# Nanobody design against a Bradyrhizobium HTH cro/C1-type domain-containing protein

Target, from an unclassified Bradyrhizobium: MNKVQRIKSPSGEDMVVLSAADYERLVEAAEDQRDSEIAERSRKAIERGEIETLTSAEAKELLATKSPLAFWRNKRGLTQGALSKASGVAQGFISEIEAGNKPGTAATLKKLATVLKLTVDDLI

Starting nanobody, numbered sequentially: QVQLQESGGGLVQAGGSLRLSCAASGNIRSMFFIGWYRQAPGKEREFVAGILSWITLSADSVKGRFTISRDNAKNTVYLQMNSLKPEDTAVYYCAARERLETTVYWGQGTQVTVSS

Modelled complex:
Amino acid sequence: MNKVQRIKSPSGEDMVVLSAADYERLVEAAEDQRDSEIAERSRKAIERGEIETLTSAEAKELLATKSPLAFWRNKRGLTQGALSKASGVAQGFISEIEAGNKPGTAATLKKLATVLKLTVDDLI
Amino acid sequence: QVQLQESGGGLVQAGGSLRLSCAASGNIRSMFFIGWYRQAPGKEREFVAGILSWITLSADSVKGRFTISRDNAKNTVYLQMNSLKPEDTAVYYCAARERLETTVYWGQGTQVTVSS
């Protein structure tokens, strides 16, 4: 029979005494439950179509790219001109952001991200 | 410098499951990319799954069977691998890239072996 011993802290708080092995088992079980919940949310996102699919070549390009904006624009099948028209951002400015000549303002990047169905963080 | 440590590899029967973990020394929320690649003997390293800020990425060959997730409190990324097949046998590497940089950091790899 495994009864949990109970004690009081100096401030009067109820506490329990556990062996280190029991404590480690409880922590691991809680972590496993959290991990299962995270996996379940990811699986449901796949079912809703929220996962981008990349080929190995695309993933290699994404990791190496100096311009996430150019990568995602190409992945969406847009020219710089088409992105300009859809976002209201001047094509020359898009070109300069992609070349690394200008960083783009938060407002500009938000307009581009909205058209590309991304967040600003995905472009920087 | 970002350091990545994989764990969770091992031997498993076909149809089984494994969960890989990648613990990072840097804040994974600030990464441009963090994810998994694999390399079978005699083959080139290939993309498996990854996370950008709000987007999960998956190779076609594992879509529906492998799920990537992260736990910011533990600063850890997970790869849940279900319905494993012998062709999934490989060394699995965690990879990360920080924002505004082009350097890619790699872990040491963890072996996954799927027996028929």

All structures and binding effects described here are computed, not measured.

## Round 1: S53->K, S58->G

The binder with these CDR2 replacements is predicted to underperform the starting design, which remains the template. Binder S53 lies at the edge of target T119, D121 and D122, while S58 forms backbone hydrogen bonds with target E52 and L54. Lysine could suit the acidic neighborhood and glycine retains the bonding atoms, but the variant has no reliable pose to explain the loss.

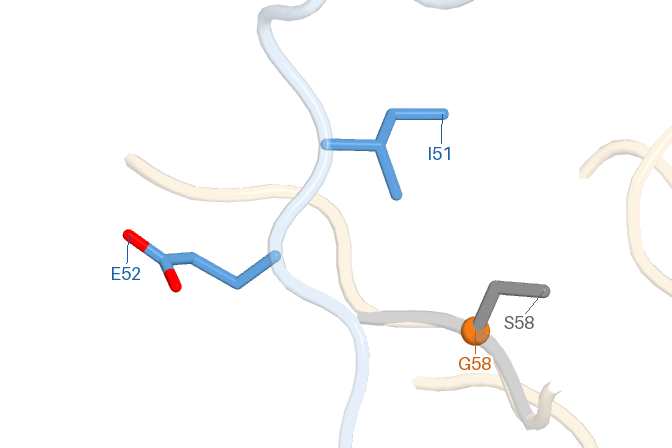
S58->G is overlaid on the template's pose near target I51 and E52, with the old side chain gray, the new orange and target residues blue. Throughout, dashed lines are the polar contacts of just the one model drawn; the text counts only contacts that most of the models share.

## Round 2: S53->G, L100->D, T102->I

Where these replacements are made, predicted affinity slips. All are peripheral: binder S53 borders target D121 and D122, while in CDR3, L100 grazes target I124 and T102 grazes target A64, T65 and K66. These faint contacts do not explain the decline, and the variant's placement is uncertain.

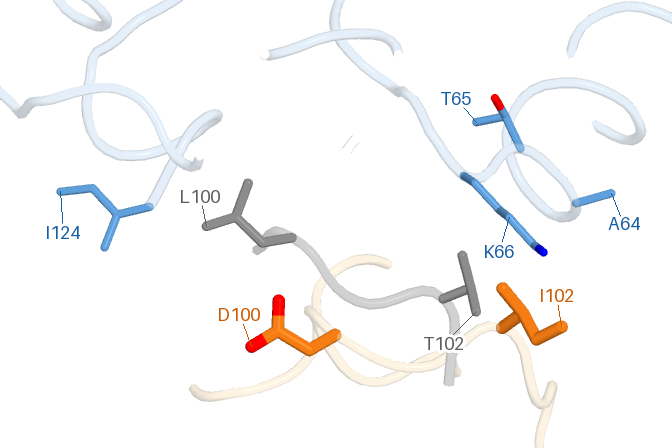
T102->I and L100->D are shown with target A64, T65, K66 and I124.

## Round 3: S53->E, S58->L, R99->Y

With these replacements, predicted affinity is diminished versus the template. Binder R99, in CDR3, rests against target D121 and I124. Removing its positive charge while adding glutamate at 53 may suit this acidic patch poorly, and leucine adds bulk where the binder's backbone meets the target's. No dependable pose emerges to separate these possibilities.

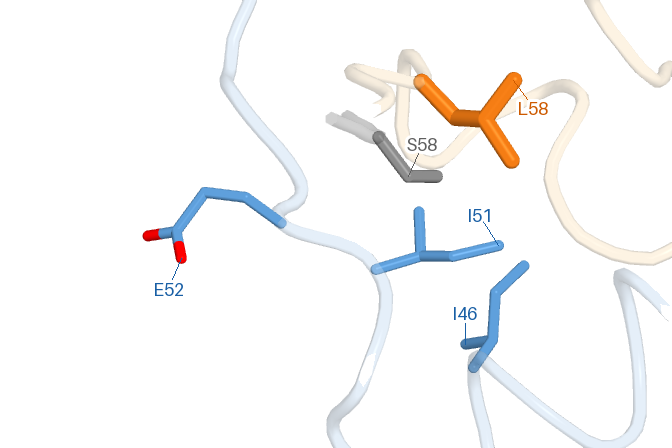
S58->L is shown with target I46, I51 and E52.

## Round 4: L52->Y, L57->R, R97->V

The binder with these replacements is expected to underperform the template. In CDR2, L52 sits against target L62 and W72, and L57 against target E52 and L54; the new residues bring polar groups to largely hydrophobic surroundings. In CDR3, valine cannot reproduce the hydrogen bonds from R97 to the backbone of target L62, L63 and T65. Any of these could contribute, as the new pose is unresolved.

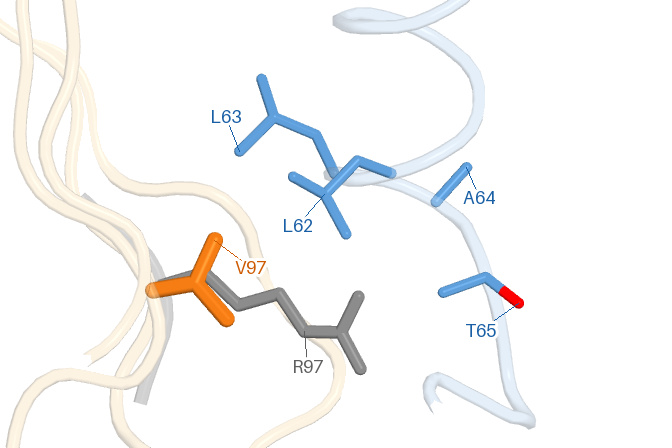
R97->V is overlaid on the template's pose beside target L62, L63, A64 and T65.

## Round 5: L52->I, T56->A, S58->R

Where CDR2 takes these replacements, computed affinity falls. Binder T56 leans on target I51 and pairs with the backbone of target E52. Alanine offers less surface there, isoleucine reshapes the side chain facing target L62 and W72, and arginine greatly enlarges position 58. Without a trustworthy pose, the cause stays open.

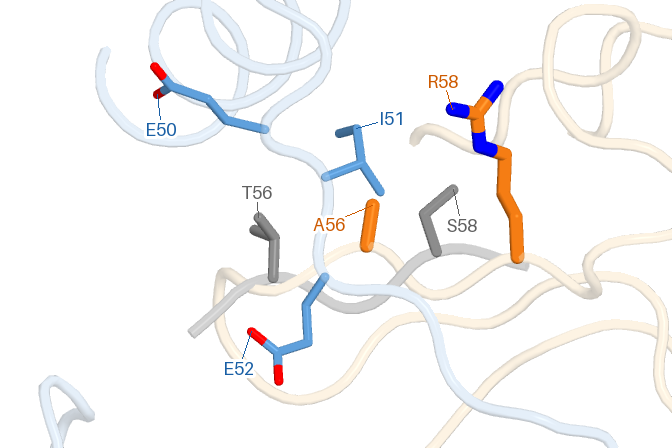
S58->R and T56->A are shown with target E50, I51 and E52.

## Round 6: L57->I, S58->D

With this pair, predicted affinity is greatly diminished versus the template. Both positions lie along target E52 and L54. Isoleucine branches closer to the backbone than leucine, and aspartate brings negative charge near target E52. Either might disturb the backbone pairing, though the variant cannot be placed reliably.

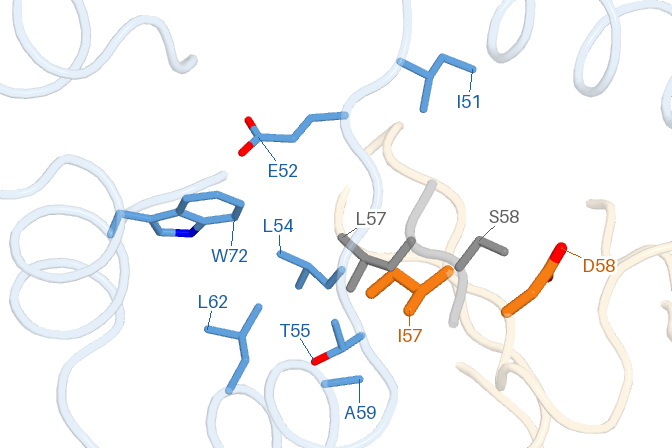
L57->I and S58->D are shown with target I51, E52, L54, L62 and W72.

## Round 7: L52->F, S53->K, I55->R

The binder with these replacements is predicted to outbind the template, and takes its place. The pose shifts. Binder F52 meets target L54 and L62, where leucine met L62 and W72. Binder K53 turns a marginal contact into a hydrogen bond to the backbone of target I124. Position 55 leaves target E52, and its arginine lies against target W72 and forms a salt bridge with target D122.

Positive charge near the target's acidic C-terminus plausibly offsets the loss of hydrogen bonds from binder S58 to target E52 and binder R97 to target L62. No single replacement can be credited, and S53->K was also part of the unsuccessful round 1.

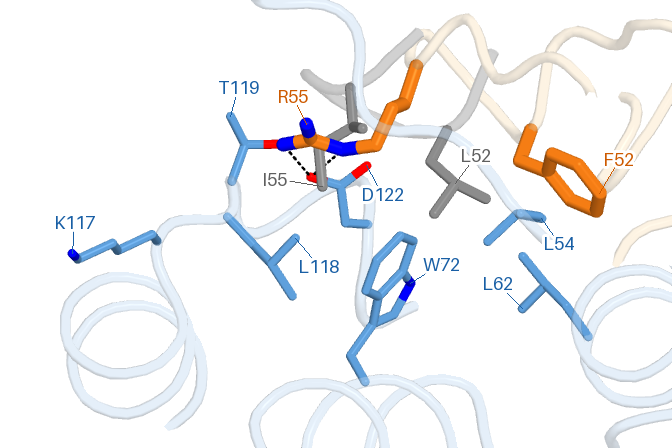
I55->R and L52->F are shown with target L54, L62, W72 and D122.

## Round 8: K53->M, R55->I, A59->Q

Where these replacements are made, predicted affinity drops sharply. Methionine and isoleucine cannot supply the side-chain hydrogen bond to target I124 or the salt bridge to target D122. Binder A59, also in CDR2, only brushes target T53 and L54. Losing the basic pair is a likely cause, but no credible pose supports the inference.

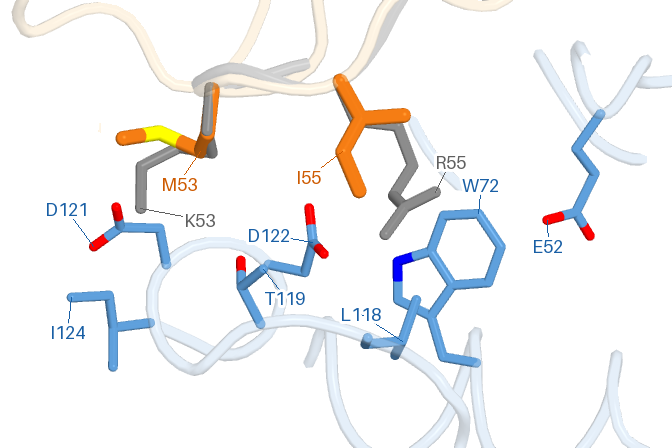
R55->I and K53->M are overlaid on the template's pose near target W72, D121, D122 and I124.

## Round 9: F33->I, W54->D, S58->G

With these replacements, predicted affinity is greatly improved, and the variant becomes the template. In CDR1, position 33 moves from target L63 to L62. Binder W54 lay against target D121; aspartate instead forms a salt bridge with target R34 and touches I38, although its charge remains near D121. Binder G58 keeps the backbone bond to target L54 and restores the one to E52.

Binder F52 also trades target L54 for W72. CDR2 may simply seat better with smaller residues, but the contributions are not isolated, and S58->G brought no gain in the round 1 combination.

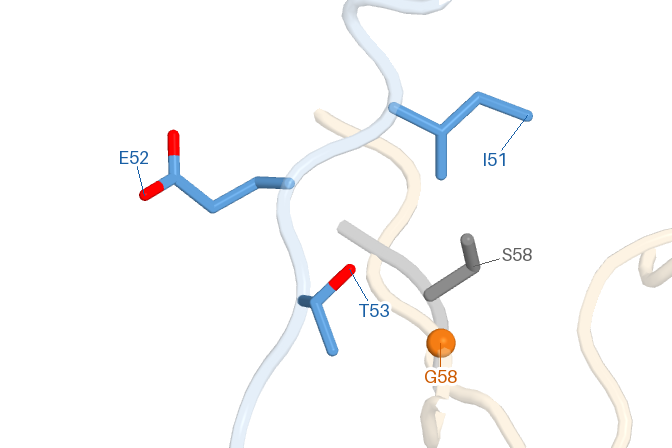
S58->G is shown with target I51, E52 and T53.

## Round 10: R55->D, A59->M

The binder with this pair is predicted to underperform the template by a wide margin. Binder R55 lies on target W72 and pairs with D122, despite the like charge of target R76 nearby. Aspartate is shorter and would be expected to repel D122. However, the pose is undetermined, and as in round 8, the peripheral binder A59 is enlarged at the same time.

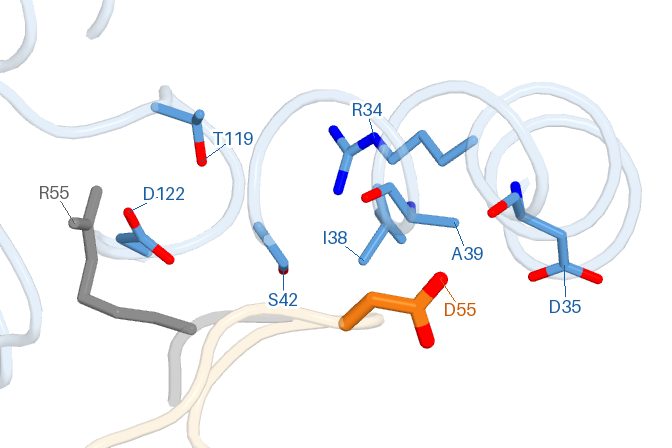
R55->D is overlaid on the template's pose, with target R34, D35, I38, T119 and D122 drawn.

## Round 11: F52->L, K53->P

Where these replacements are made, modelled affinity slips. Binder L52 keeps target W72 and D122 but no longer reaches L62. Proline touches target D121 but lacks lysine's hydrogen bonds to the backbone of D121 and I124. In the shifted pose, binder R55 leaves target W72 and binder R99 loses a salt bridge to target D121. A new hydrogen bond from binder D54 to target T119 apparently does not compensate.

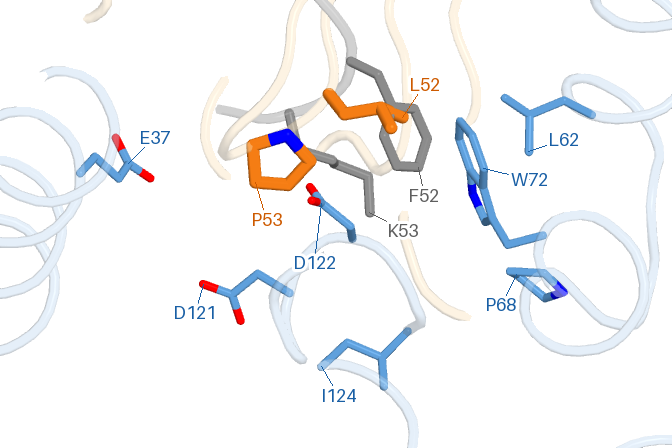
F52->L and K53->P are shown with target L62, W72, D121, D122 and I124.

## Round 12: T56->N, L57->F

With this pair, predicted affinity is far below the template's. Position 56 stays marginal to target I51 and E52. Binder F57 retains target E52 and L54 and extends to L62 and W72. Meanwhile binder F32 loses target L62, and framework F47 loses its packing and backbone hydrogen bond with target S56. The larger ring may gain its contacts at its neighbors' expense.

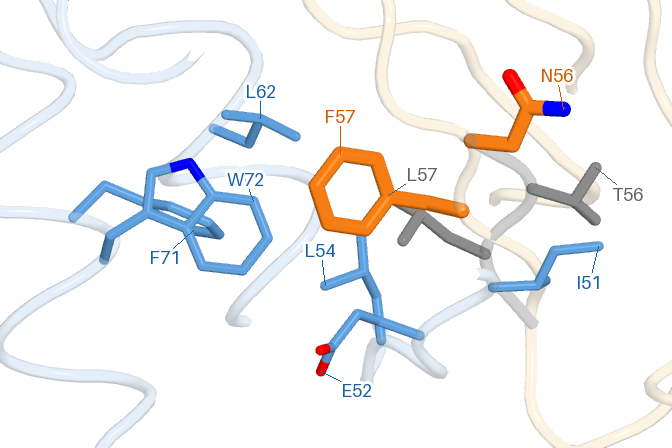
L57->F and T56->N are shown with target I51, E52, L54, L62 and W72.

## Round 13: D54->Y, G58->Q

The binder with these replacements is expected to underperform the template substantially. Tyrosine gives up the salt bridge to target R34 and the contact with I38, and only skims target D121. Binder Q58 keeps the backbone pairing and adds contact with target I51. Binder K53 and R99 lose their polar bonds to target D121, so weakened polar anchoring is a plausible explanation.

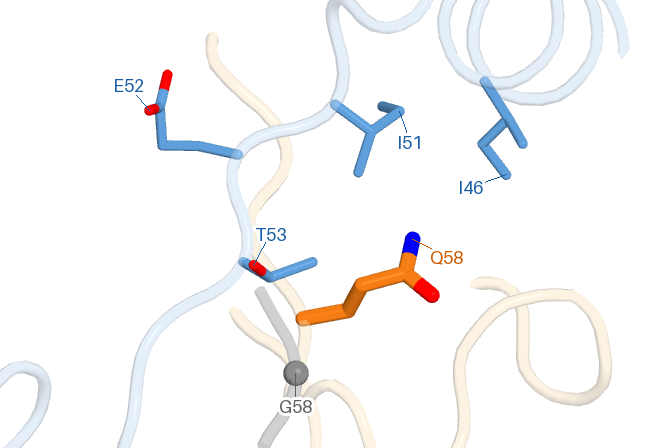
G58->Q is shown with target I46, I51, E52 and T53.

## Round 14: L57->I, G58->F, V104->Y

Where these replacements are made, predicted affinity falls steeply. Positions 57 and 58 line target E52 and L54, while binder V104, in CDR3, rests on target L63. Aromatic rings in place of glycine and valine may crowd these sites, and L57->I also featured in the large loss of round 6. The pose is too uncertain to assign a cause.

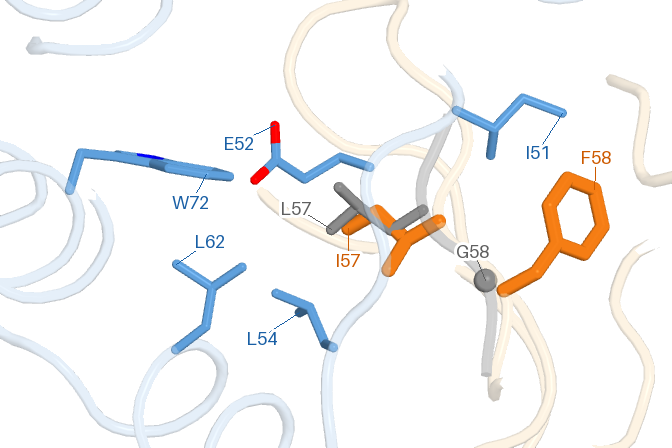
G58->F and L57->I are overlaid on the template's pose near target I51, E52, L54, L62 and W72.

## Round 15: R29->S, L100->G

With this pair, predicted affinity is improved, and the variant becomes the template. Binder R29, in CDR1, only grazes target E31 and D35, and serine makes no lasting contact. Position 100 has none before or after, and binder R97 loses its packing against target L63. The contacts do not explain the gain.

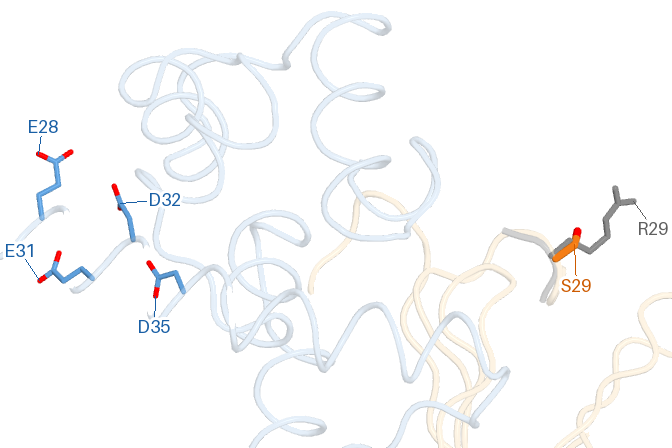
R29->S is shown with target E28, E31, D32 and D35.

## Round 16: F32->D, R97->S

The binder with this pair is predicted to underperform the template greatly. In CDR1, F32 covers target L62, T65 and P68, whereas aspartate holds no stable contact with this largely nonpolar patch. Serine only brushes target L63, forfeiting arginine's hydrogen bonds to the backbone of L63 and T65. The pose shifts, and binder F52, K53 and R99 lose contacts too, suggesting that the replaced residues help position the wider interface.

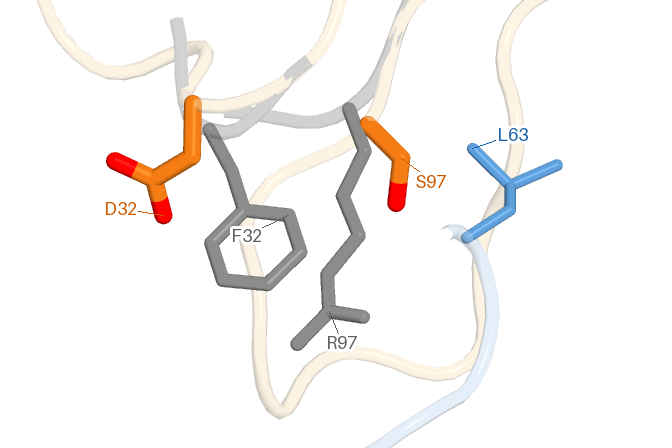
F32->D and R97->S are shown near target L63, with the old binder overlaid on the new pose.

## Final design and what the predictions favor

The best design is the round 15 template, carrying R29->S, F33->I, L52->F, S53->K, W54->D, I55->R, S58->G and L100->G. It has a confidently modelled interface and is predicted to bind far better than the start.

Final nanobody: QVQLQESGGGLVQAGGSLRLSCAASGNISSMFIIGWYRQAPGKEREFVAGIFKDRTLGADSVKGRFTISRDNAKNTVYLQMNSLKPEDTAVYYCAARERGETTVYWGQGTQVTVSS

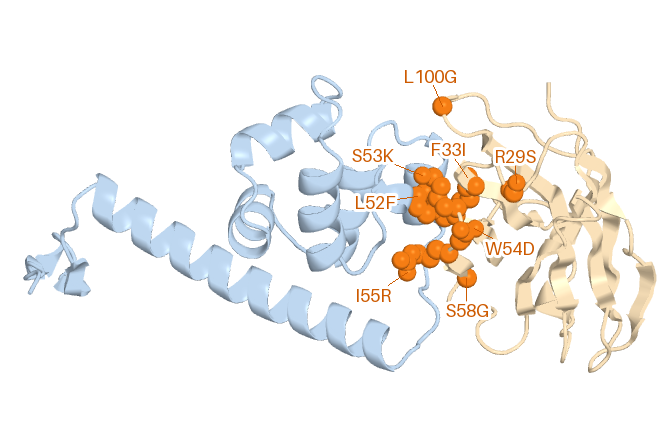
The final complex shows the target in pale blue, the binder in pale orange and the side chains that differ from the start as orange spheres.

Because replacements always come in groups, the preferences at individual positions are inferences. The predictions favor hydrophobic cover for the target surface formed by L54, A59, L62, L63, P68 and W72. The binder supplies it with aromatic F32, F47 and F52 and aliphatic I33, L57 and V104.

At the target's acidic C-terminus, they favor long, basic side chains: binder K53 bonds to the backbone of target D121 and I124, R55 pairs with target D122, and R99 with target D121. Binder R97 similarly reaches the backbone of target L63 and T65. Binder G58 pairs backbone to backbone with target E52 and L54. Aspartate fares better than an aromatic residue at binder position 54 in the combinations tried, although its salt bridge to target R34 is not evident in the final model.

The predictions disfavor combinations that remove those basic side chains, put a charge in place of binder F32, replace binder L57, or enlarge binder position 58 beyond serine, even when the replacement adds contacts of its own.